User: The target is a glycerophosphoryl diester phosphodiesterase from Planctomycetota: MRERIANTISYVLVFACITLGMQLKWASKSPNPAEWNAYSPLANAHLYESLNPARPVAMPVVSHRGGVVPGIHEAGTLARLDYNYSQGQRIFELDFSWTSDEQIVVKHDWNERSVIPTLDEYLAESPEDNTSLTMVYDWLATHPDAFIVTDCKKRSLEGAARIRMERPELVPQFILQIYQLKDYDLVQSQGFRNVILTLYRCLPDAPASSIADFMRSHDLFALTIPKKRAGDKELIKAATDAGVPVYAHTVNDSEMLASLLQEGIFGVYSDELNIGITEVAAITSTAAKR

The starting minibinder is: MEEEVLLRQLENILRQLVKLATMMYAEKEITEEEYESANRQILENFEEIVRELFKDSPNLEEKLEKIREVFKESVEYFKEKVKKLR

Computed backbone of the complex, before any changes:
Amino acid sequence: MRERIANTISYVLVFACITLGMQLKWASKSPNPAEWNAYSPLANAHLYESLNPARPVAMPVVSHRGGVVPGIHEAGTLARLDYNYSQGQRIFELDFSWTSDEQIVVKHDWNERSVIPTLDEYLAESPEDNTSLTMVYDWLATHPDAFIVTDCKKRSLEGAARIRMERPELVPQFILQIYQLKDYDLVQSQGFRNVILTLYRCLPDAPASSIADFMRSHDLFALTIPKKRAGDKELIKAATDAGVPVYAHTVNDSEMLASLLQEGIFGVYSDELNIGITEVAAITSTAAKR
Amino acid sequence: MEEEVLLRQLENILRQLVKLATMMYAEKEITEEEYESANRQILENFEEIVRELFKDSPNLEEKLEKIREVFKESVEYFKEKVKKLR
């Protein structure tokens, strides 16, 4: 038990350490910071931010619904983002739904309601927990290295257009999930560069060759598959060769994560698994002492 | 963690970084000189990471050769892919 948990933490810490370790090694090796910045891939990630402000690098965990807050049942969205950001997470998945007055809120769906609320009604129902898209914008504006993977259940293309219209400067911090291949061009026309193809809803059994063909002519941030498809070696190889990391969702068990990594899956959407900045620093320090 | 799994995940991140650098070059966000420098630095840093993480491995040289192979193949692949992007 402890040995398996340590091995899973090592996988996660190795991935997180690569990004931070590259920054630390390049900063420590350059006698001239301007020269270092010109040649570093992480300084080029910084250059990416200044030229096209956000091109996220995929990490092994996407925080599902913002992740959990230990010891708190059903914490509100902003509390989830704040806590898990403090633990080193940078890529968060949120569900979005439309209110009756044409606003967007963080909500999976309205299936258990007979009447869809207005924005103000929804926020008033739980002021500490219920979250609007505008509140998400404000959070992203103060966290420029954080990214939101969107899941907008209805009218997702209109949702993308709304984000583009309201806060075009934040568009690079949104990673759009699409569920049909035809939607790629539509979201790209809205200026969204970071797109996940998610197979679960509309394409669970799409042939690996069809997805591979698509990836040859389209750039994807990632491919997200149902766990039952984790054994599809052809699909995983095609995505990996194309530089498209494959995520499974949702995975909260570290032994399951380790098994998926052995199958070639890059990472998971998870409520509970996390990459702590402290663990990254410890790995970097240990590697440096060797 | 198995060394093969660790190495595979390093290769996946290497591919992502080469892809990003190649995309930025193709979109004219960086110059050719900046692109060549970024790729050189990516390879050098990943070689260094592999040496540190696997320095006690009997197969260190094979791991370094694999990283170099993945890097070279990735540069060739993404230079071709960017010609096909919409």
């Amino acid at each position: 038990m402890r040995e398996r948990i340590a091995n899973t933490i090592s996988y996660v810490l190795v991935f997180a350490c690569i990004t931070l370790g590259m920054q630390l090694k390049w900063a420590s090796k350059s006698p001239n910071p301007a020269e270092w910045n010109a040649y570093s891939p992480l300084a080029n990630a910084h250059l990416y931010e200044s030229l096209n402000p956000a091109r996220p690098v995929a990490m092994p965990v996407v925080s599902h619904r913002g992740g959990v807050v230990p010891g708190i049942h059903e914490a509100g969205t902003l509390a989830r983002l704040d806590y898990n950001y403090s633990q080193g997470q940078r890529i968060f998945e949120l569900d979005f739904s439309w209110t009756s007055d044409e606003q967007i809120v963080v909500k999976h769906d309205w299936n258990e309601r007979s009447v869809i609320p207005t924005l103000d009604e929804y926020l008033a129902e739980s002021p500490e927990d219920n979250t609007s898209l505008t509140m998400v914008y404000d959070w992203l504006a103060t966290h420029p290295d954080a990214f939101i993977v969107t899941d907008c259940k209805k009218r997702s293309l209109e949702g993308a257009a709304r984000i583009r219209m309201e806060r075009p400067e934040l568009v690079p911090q949104f990673i759009l999930q699409i569920y049909q291949l035809k939607d790629y061009d539509l979201v790209q026309s809205q200026g969204f560069r970071n797109v996940i193809l998610t197979l679960y809803r509309c394409l669970p059994d799409a042939p690996a060759s069809s997805i591979a063909d698509f990836m040859r002519s389209h750039d994807l941030f990632a491919l997200t598959i149902p766990k039952k498809r984790a054994g599809d070696k052809e699909l995983i190889k095609a995505a990996t060769d194309a530089g498209v990391p494959v995520y499974a969702h949702t995975v909260n068990d570290s032994e399951m994560l380790a098994s998926l990594l052995q199958e070639g899956i890059f990472g998971v959407y998870s409520d509970e698994l996390n990459i702590g900045i402290t663990e990254v620093a410890a790995i970097t320090s240990t590697a440096a002492k060797r | 963690m198995e060394e093969e799994v660790l190495l595979r995940q390093l290769e996946n991140i290497l591919r992502q970084l080469v892809k990003l650098a190649t995309m930025m070059y193709a979109e004219k966000e960086i110059t050719e000189e900046e692109y060549e420098s970024a790729n050189r630095q990516i390879l050098e840093n990943f070689e260094e990471i592999v040496r540190e993480l696997f320095k006690d491995s009997p197969n260190l040289e094979e791991k370094l050769e694999k990283i170099r192979e993945v890097f070279k193949e990735s540069v060739e692949y993404f230079k071709e892919k960017v010609k096909k992007l919409r």

Where does it sit?

Advisor: Its first helix runs past the target's Leu261, Phe266, Pro245, Asp219 and Arg55, while its third lies against target Ala242 and the stretch around Ser217. All structures and outcomes here are model predictions, untested by experiment.

User: Binder Leu17, in the first helix, just grazes target Val57. What is the predicted verdict on L17H?

Advisor: Neutral, so the starting design remains the running best. Histidine sits more fully against Val57, but the binder shifts and its Ile13 leaves target Phe15, perhaps cancelling the gain.

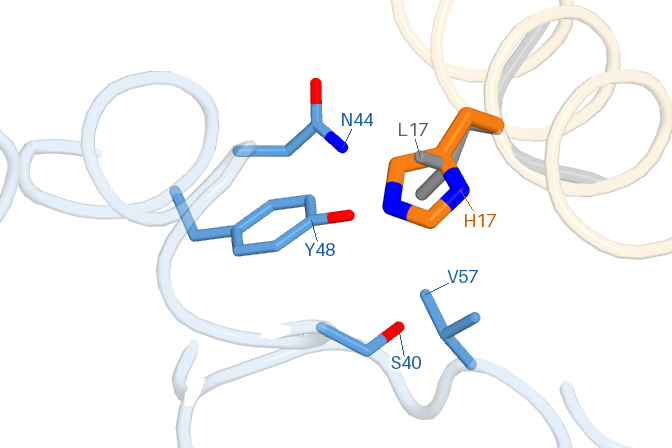
L17H near target Tyr48 and Val57, with the old side chain gray, the new one orange and target residues blue. Here and below, any dashes link polar atoms that lie close in one sampled model; the text follows the consensus of the predictions, so the two can differ.

User: The binder's terminal Arg86 forms a salt bridge with target Asp185. Is the R86S mutant predicted to bind more strongly?

Advisor: No, more weakly. Serine makes no lasting contact, and binder Ile13 and Lys19 lose their links to target Phe266 and Gly243. Short and uncharged, it probably cannot replace the bridge that tethers this end.

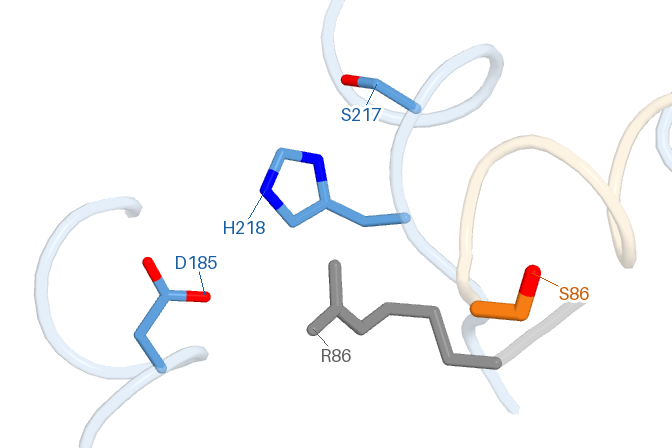
R86S with target Asp185, Ser217 and His218.

User: Binder Leu6, in the first helix, has no stable contact, and loop residue Lys55 hydrogen-bonds to target Arg290's backbone. Does L6F/K55R give better predicted affinity than the running best?

Advisor: No, poorer. Phenylalanine reaches target Leu24, Trp36 and Tyr39, but arginine drops the hydrogen bond, and the repositioned binder loses contacts at its Ile13 and Lys19. Either substitution could be responsible.

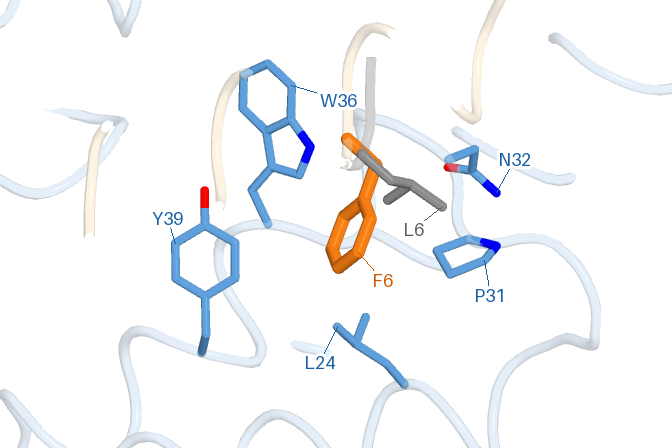
L6F with target Leu24, Trp36 and Tyr39.

User: In the first helix, binder Gln9 touches target Phe15 and Phe266 and hydrogen-bonds to the latter's backbone, while Met24 rests against target Arg55. What does Q9L/M24Y do to the modelled strength of the complex?

Advisor: It weakens it greatly, leaving no reliable placement from which to read contacts. Leucine's side chain cannot hydrogen-bond and tyrosine may crowd Arg55, but both explanations are guesses.

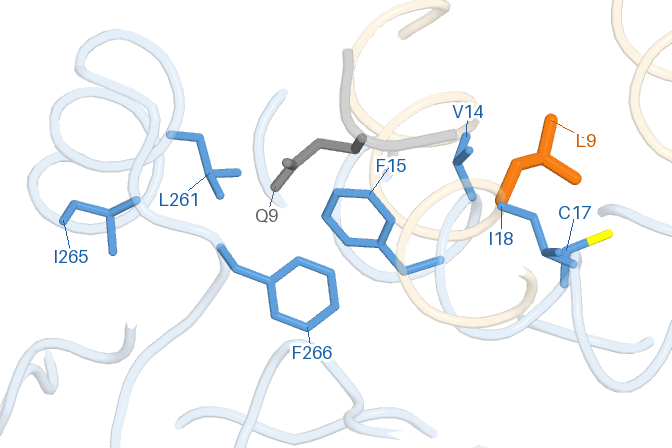
Q9L overlaid on the earlier pose, near target Phe15, Leu261 and Phe266.

User: Neither the binder's Met1 nor its second-helix Leu53 holds a contact. What is the computed verdict on M1G/L53A?

Advisor: Neutral. Glycine brushes target Gln262, alanine stays unengaged, and the first helix trades target Phe15 for other hydrophobic neighbors. Both original side chains seem dispensable here.

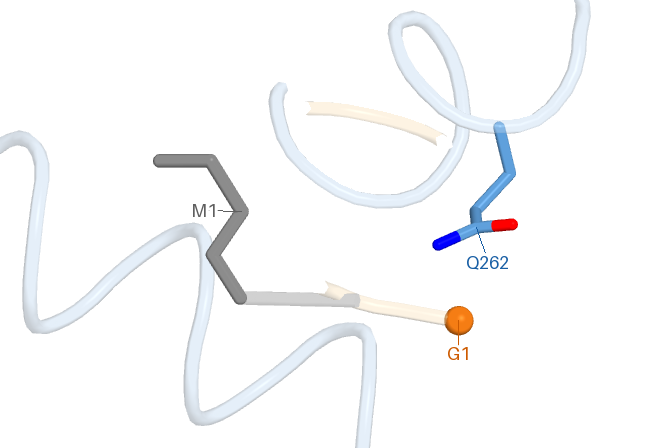
M1G beside target Gln262.

User: Binder Gln16, midway along the first helix, hydrogen-bonds to target Ala58's backbone and touches Pro245. In the following loop, binder Glu29 pairs with target Arg55. Is Q16E/E29D expected to bind more strongly?

Advisor: No, far more weakly, and the mutant cannot be placed with confidence. Glutamate lacks glutamine's hydrogen-bond donor and could bury a charge, while the shorter aspartate might miss Arg55. Their effects cannot be separated.

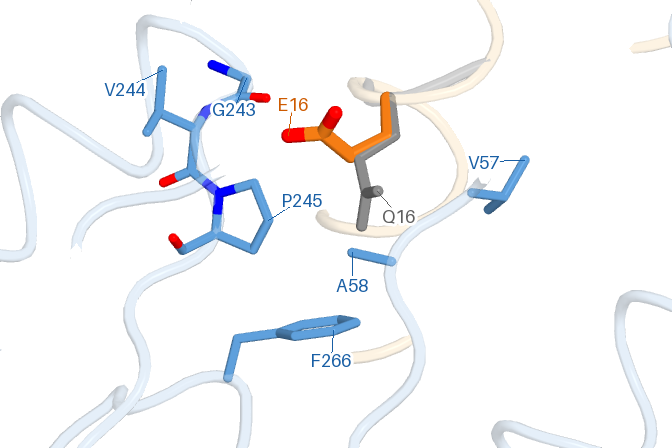
Q16E overlaid on the earlier pose, near target Val57, Ala58 and Pro245.

User: Binder Glu48, in the second helix, has no partner, and Leu85, in the third, lies against target Ser217 and His218. Does E48D/L85F improve predicted affinity?

Advisor: No, it lowers it. Aspartate stays free and phenylalanine keeps leucine's neighbors, but binder Lys19 and Lys81 lose backbone hydrogen bonds to target Gly243 and Met215. The bulky ring may displace the binder, or aspartate may unsettle its helix.

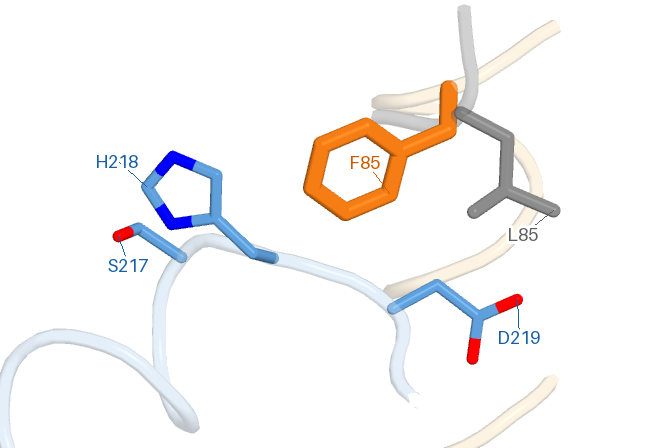
L85F with target Ser217, His218 and Asp219.

User: Binder Leu20, in the first helix, leans on target Arg55. What does L20N do to the complex's computed strength?

Advisor: It strengthens it, making this mutant the running best. Asparagine keeps the contact and hydrogen-bonds to Arg55's backbone. As the binder resettles, its Arg15 gains a salt bridge with target Asp241. A small amide likely suits this loop because it can satisfy backbone groups that leucine can only cover.

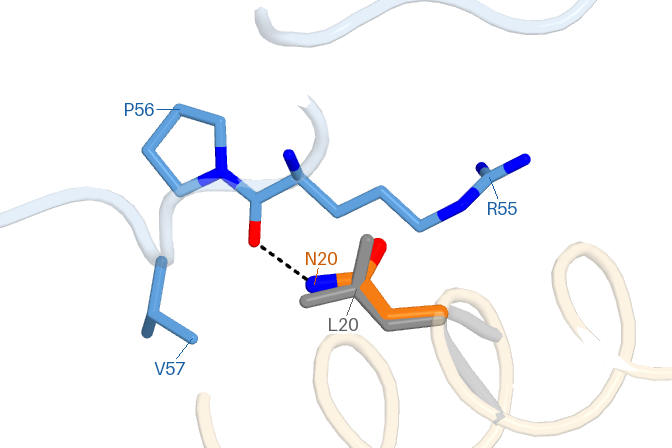
L20N with target Arg55, Pro56 and Val57.

User: In that design's first helix, Asn12 touches target Pro245 and Phe266, and Met24 touches target Asn52 and Arg55. What is the predicted verdict on N12D/M24K?

Advisor: Detrimental. Aspartate retains only Phe266, lysine only Arg55, and binder Arg15 loses its bridge. An acid beside hydrophobic rings and a positive charge beside arginine are both plausible liabilities.

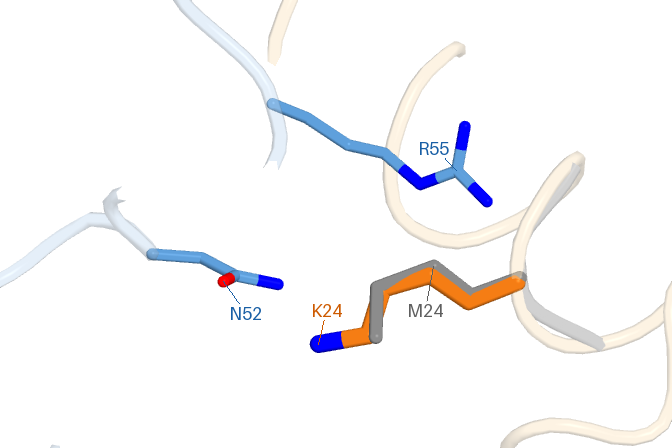
M24K with target Asn52 and Arg55.

User: Binder Val5, early in the first helix, nestles against target Leu261 and Gln262, while third-helix Tyr77 covers target Ala242. Is V5R/Y77T a stronger binder in the predictions?

Advisor: No, much weaker. Arginine pairs with target Glu279 instead, threonine only skims target Asp241, and binder Arg8, Asn12 and Ile13 lose contacts. The new salt bridge apparently cannot make up for the lost packing.

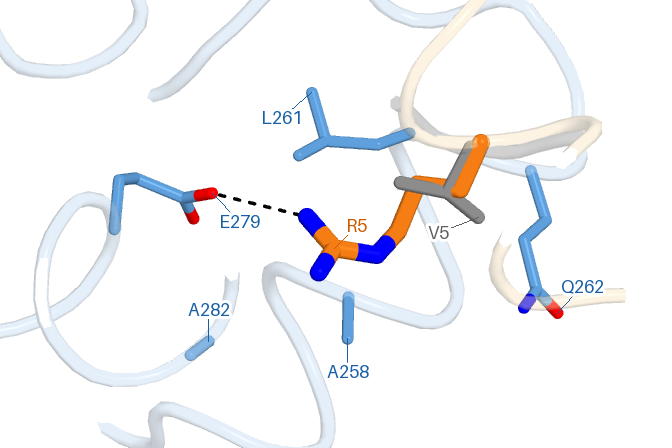
V5R with target Leu261, Gln262 and Glu279.

User: Binder Lys19, in the first helix, forms a salt bridge with target Asp219 and hydrogen-bonds to the backbones of Leu220 and Gly243. Does changing it along with Val5, as V5R/K19R, raise predicted affinity?

Advisor: No, affinity falls sharply. Arg5 keeps valine's neighbors this time. Arg19 holds Asp219 and Leu220 but loses Gly243, and binder Arg15 parts from target Asp241. Both V5R mutants fare badly, which casts suspicion on that substitution without isolating it.

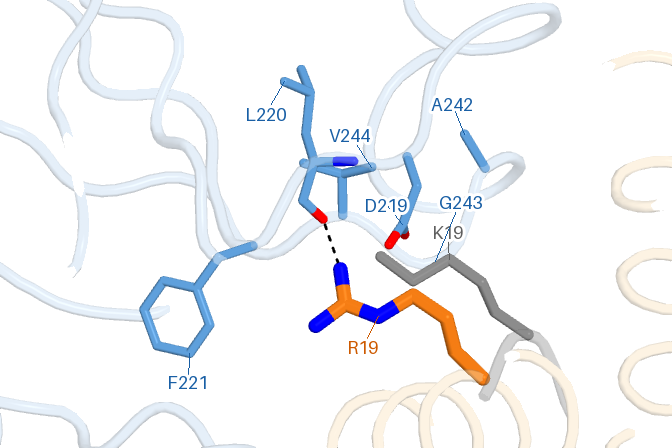
K19R with target Asp219, Leu220 and Gly243.

User: Binder Gln16 still bonds to target Ala58, and second-helix Asn45 lightly touches target Val14. What does Q16L/N45D do to modelled binding?

Advisor: It weakens it. Leucine contacts target Pro245 and Phe266 but gives up the hydrogen bond, and aspartate finds no partner. Together with Q16E, this suggests position 16 needs a donor, though neither substitution comes alone.

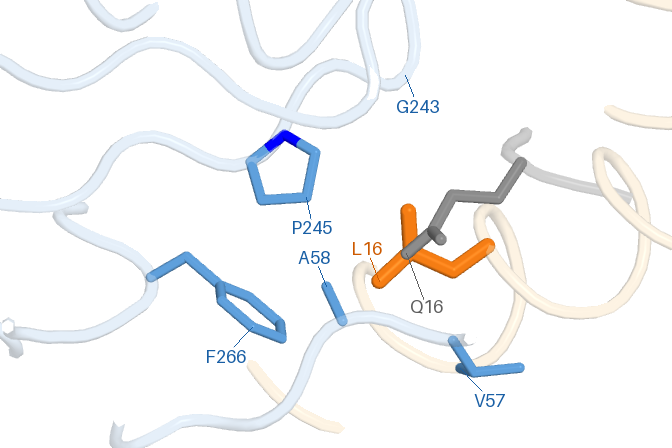
Q16L with target Ala58, Pro245 and Phe266.

User: The binder's second-helix Ala38 and Glu48 make no persistent contacts. What is the computed verdict on A38V/E48A?

Advisor: Neutral. Neither replacement engages the target, which probably explains the tolerance.

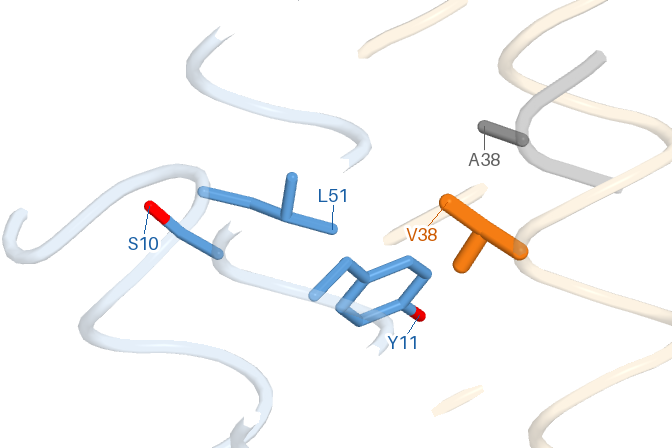
A38V with target Ser10, Tyr11 and Leu51.

User: In the running best, Leu17 touches target Leu13, and Leu85 touches target Ser217. Is L17H/L85M predicted to be a stronger binder?

Advisor: Yes, and it becomes the running best. Histidine hydrogen-bonds to target Leu47's backbone and lies against Val57, while methionine keeps Ser217. Binder Leu10 and Ile13 gain target Leu47 and Tyr48. L17H alone is neutral in the starting design, so the benefit may depend on Asn20, Met85 or both.

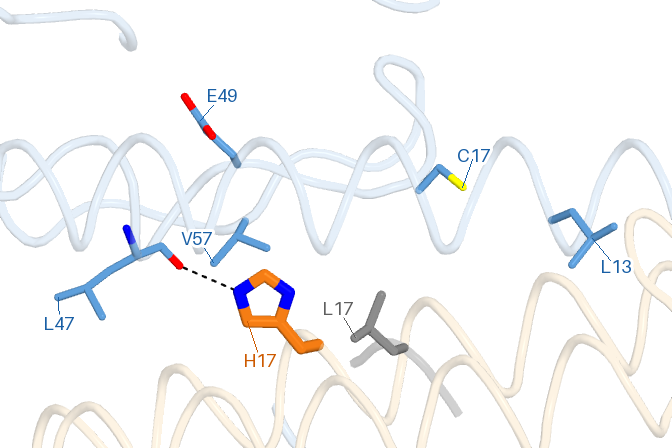
L17H with target Leu13, Leu47 and Val57.

User: Binder Leu53 now touches target Trp36, and third-helix Phe78 rests on target Ala242. Does L53Y/F78Q give better expected affinity than the running best?

Advisor: Yes, better, and both substitutions carry forward. Tyrosine lies against target Pro41 and hydrogen-bonds to its backbone and to Asn44. Glutamine bonds to Ala242's backbone. Binder Lys81 gains a salt bridge with target Asp219, although Lys19 loses its hydrogen bond to target Gly243. Each new side chain offers a polar group to exposed backbone, so either may contribute.

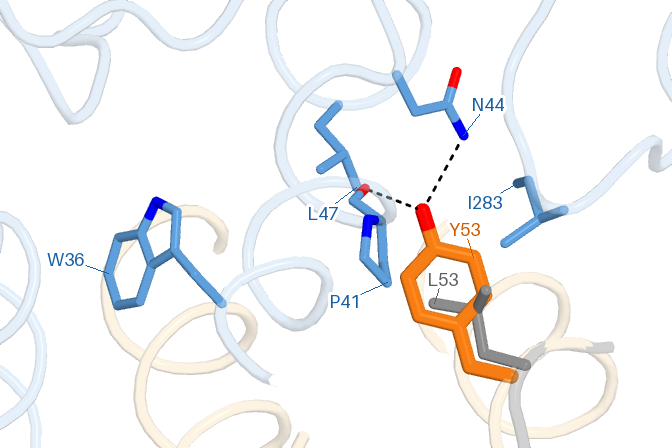
L53Y with target Trp36, Pro41 and Asn44.

User: Binder Gln9 now touches target Leu42 and Phe266, keeping its backbone hydrogen bond. Third-helix Lys81 contacts target Arg216 besides pairing with Asp219. What does Q9M/K81R do to the complex's predicted strength?

Advisor: Nothing notable, so the running best stands. Methionine loses the hydrogen bond but adds target Pro60 and Leu261. Arginine exchanges the salt bridge for a bond to target His218's backbone. Gains and losses may balance.

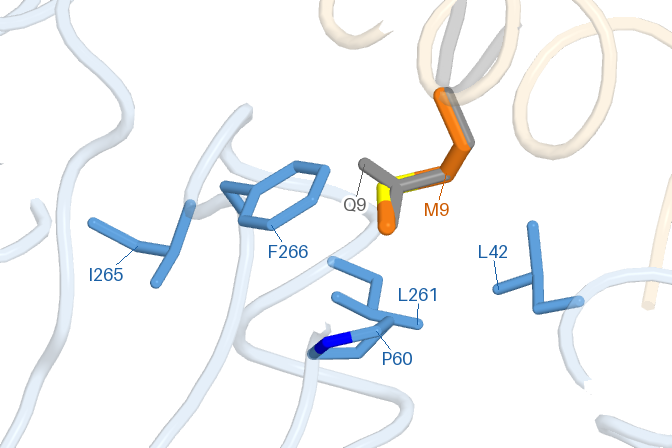
Q9M with target Leu42, Pro60, Leu261 and Phe266.

User: Which design is best overall?

Advisor: The one carrying L17H/L20N/L53Y/F78Q/L85M, predicted to bind far better than the start, with a confidently modelled interface.

Its sequence is: MEEEVLLRQLENILRQHVKNATMMYAEKEITEEEYESANRQILENFEEIVREYFKDSPNLEEKLEKIREVFKESVEYQKEKVKKMR

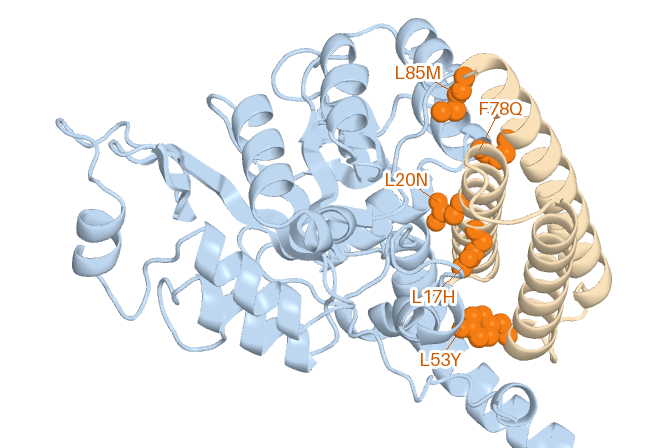
The final complex, with the target pale blue, the binder pale orange and side chains that differ from the start as orange spheres.

User: What does this target want from a binder?

Advisor: The predictions favor hydrophobic packing combined with hydrogen bonds to the target's exposed backbone. The binder's first helix carries most of the interface. Val5, Leu6, Leu10 and Ile13 cover a patch including target Leu42, Leu47, Leu261 and Phe266. Further along, binder Gln16, His17 and Asn20 bond to the backbone at target Ala58, Leu47 and Arg55. Asn20 has the clearest support, being the only gain from a single substitution.

Binder Tyr53 and Gln78 extend that pattern to target Pro41 and Ala242, with Tyr77 and Met85 adding packing. Charges are favored where they complement the target: binder Lys19 and Lys81 at Asp219, and binder Glu27 and Glu29 at Arg55 and Arg193. Position 9 can apparently take glutamine or methionine, at least alongside Arg81.

The predictions discourage serine in place of binder Arg86, at least in the starting design. Less certainly, since these come in pairs, they argue against arginine at binder position 5, an acid at 12, replacing Gln16 or Met24, and shrinking Tyr77.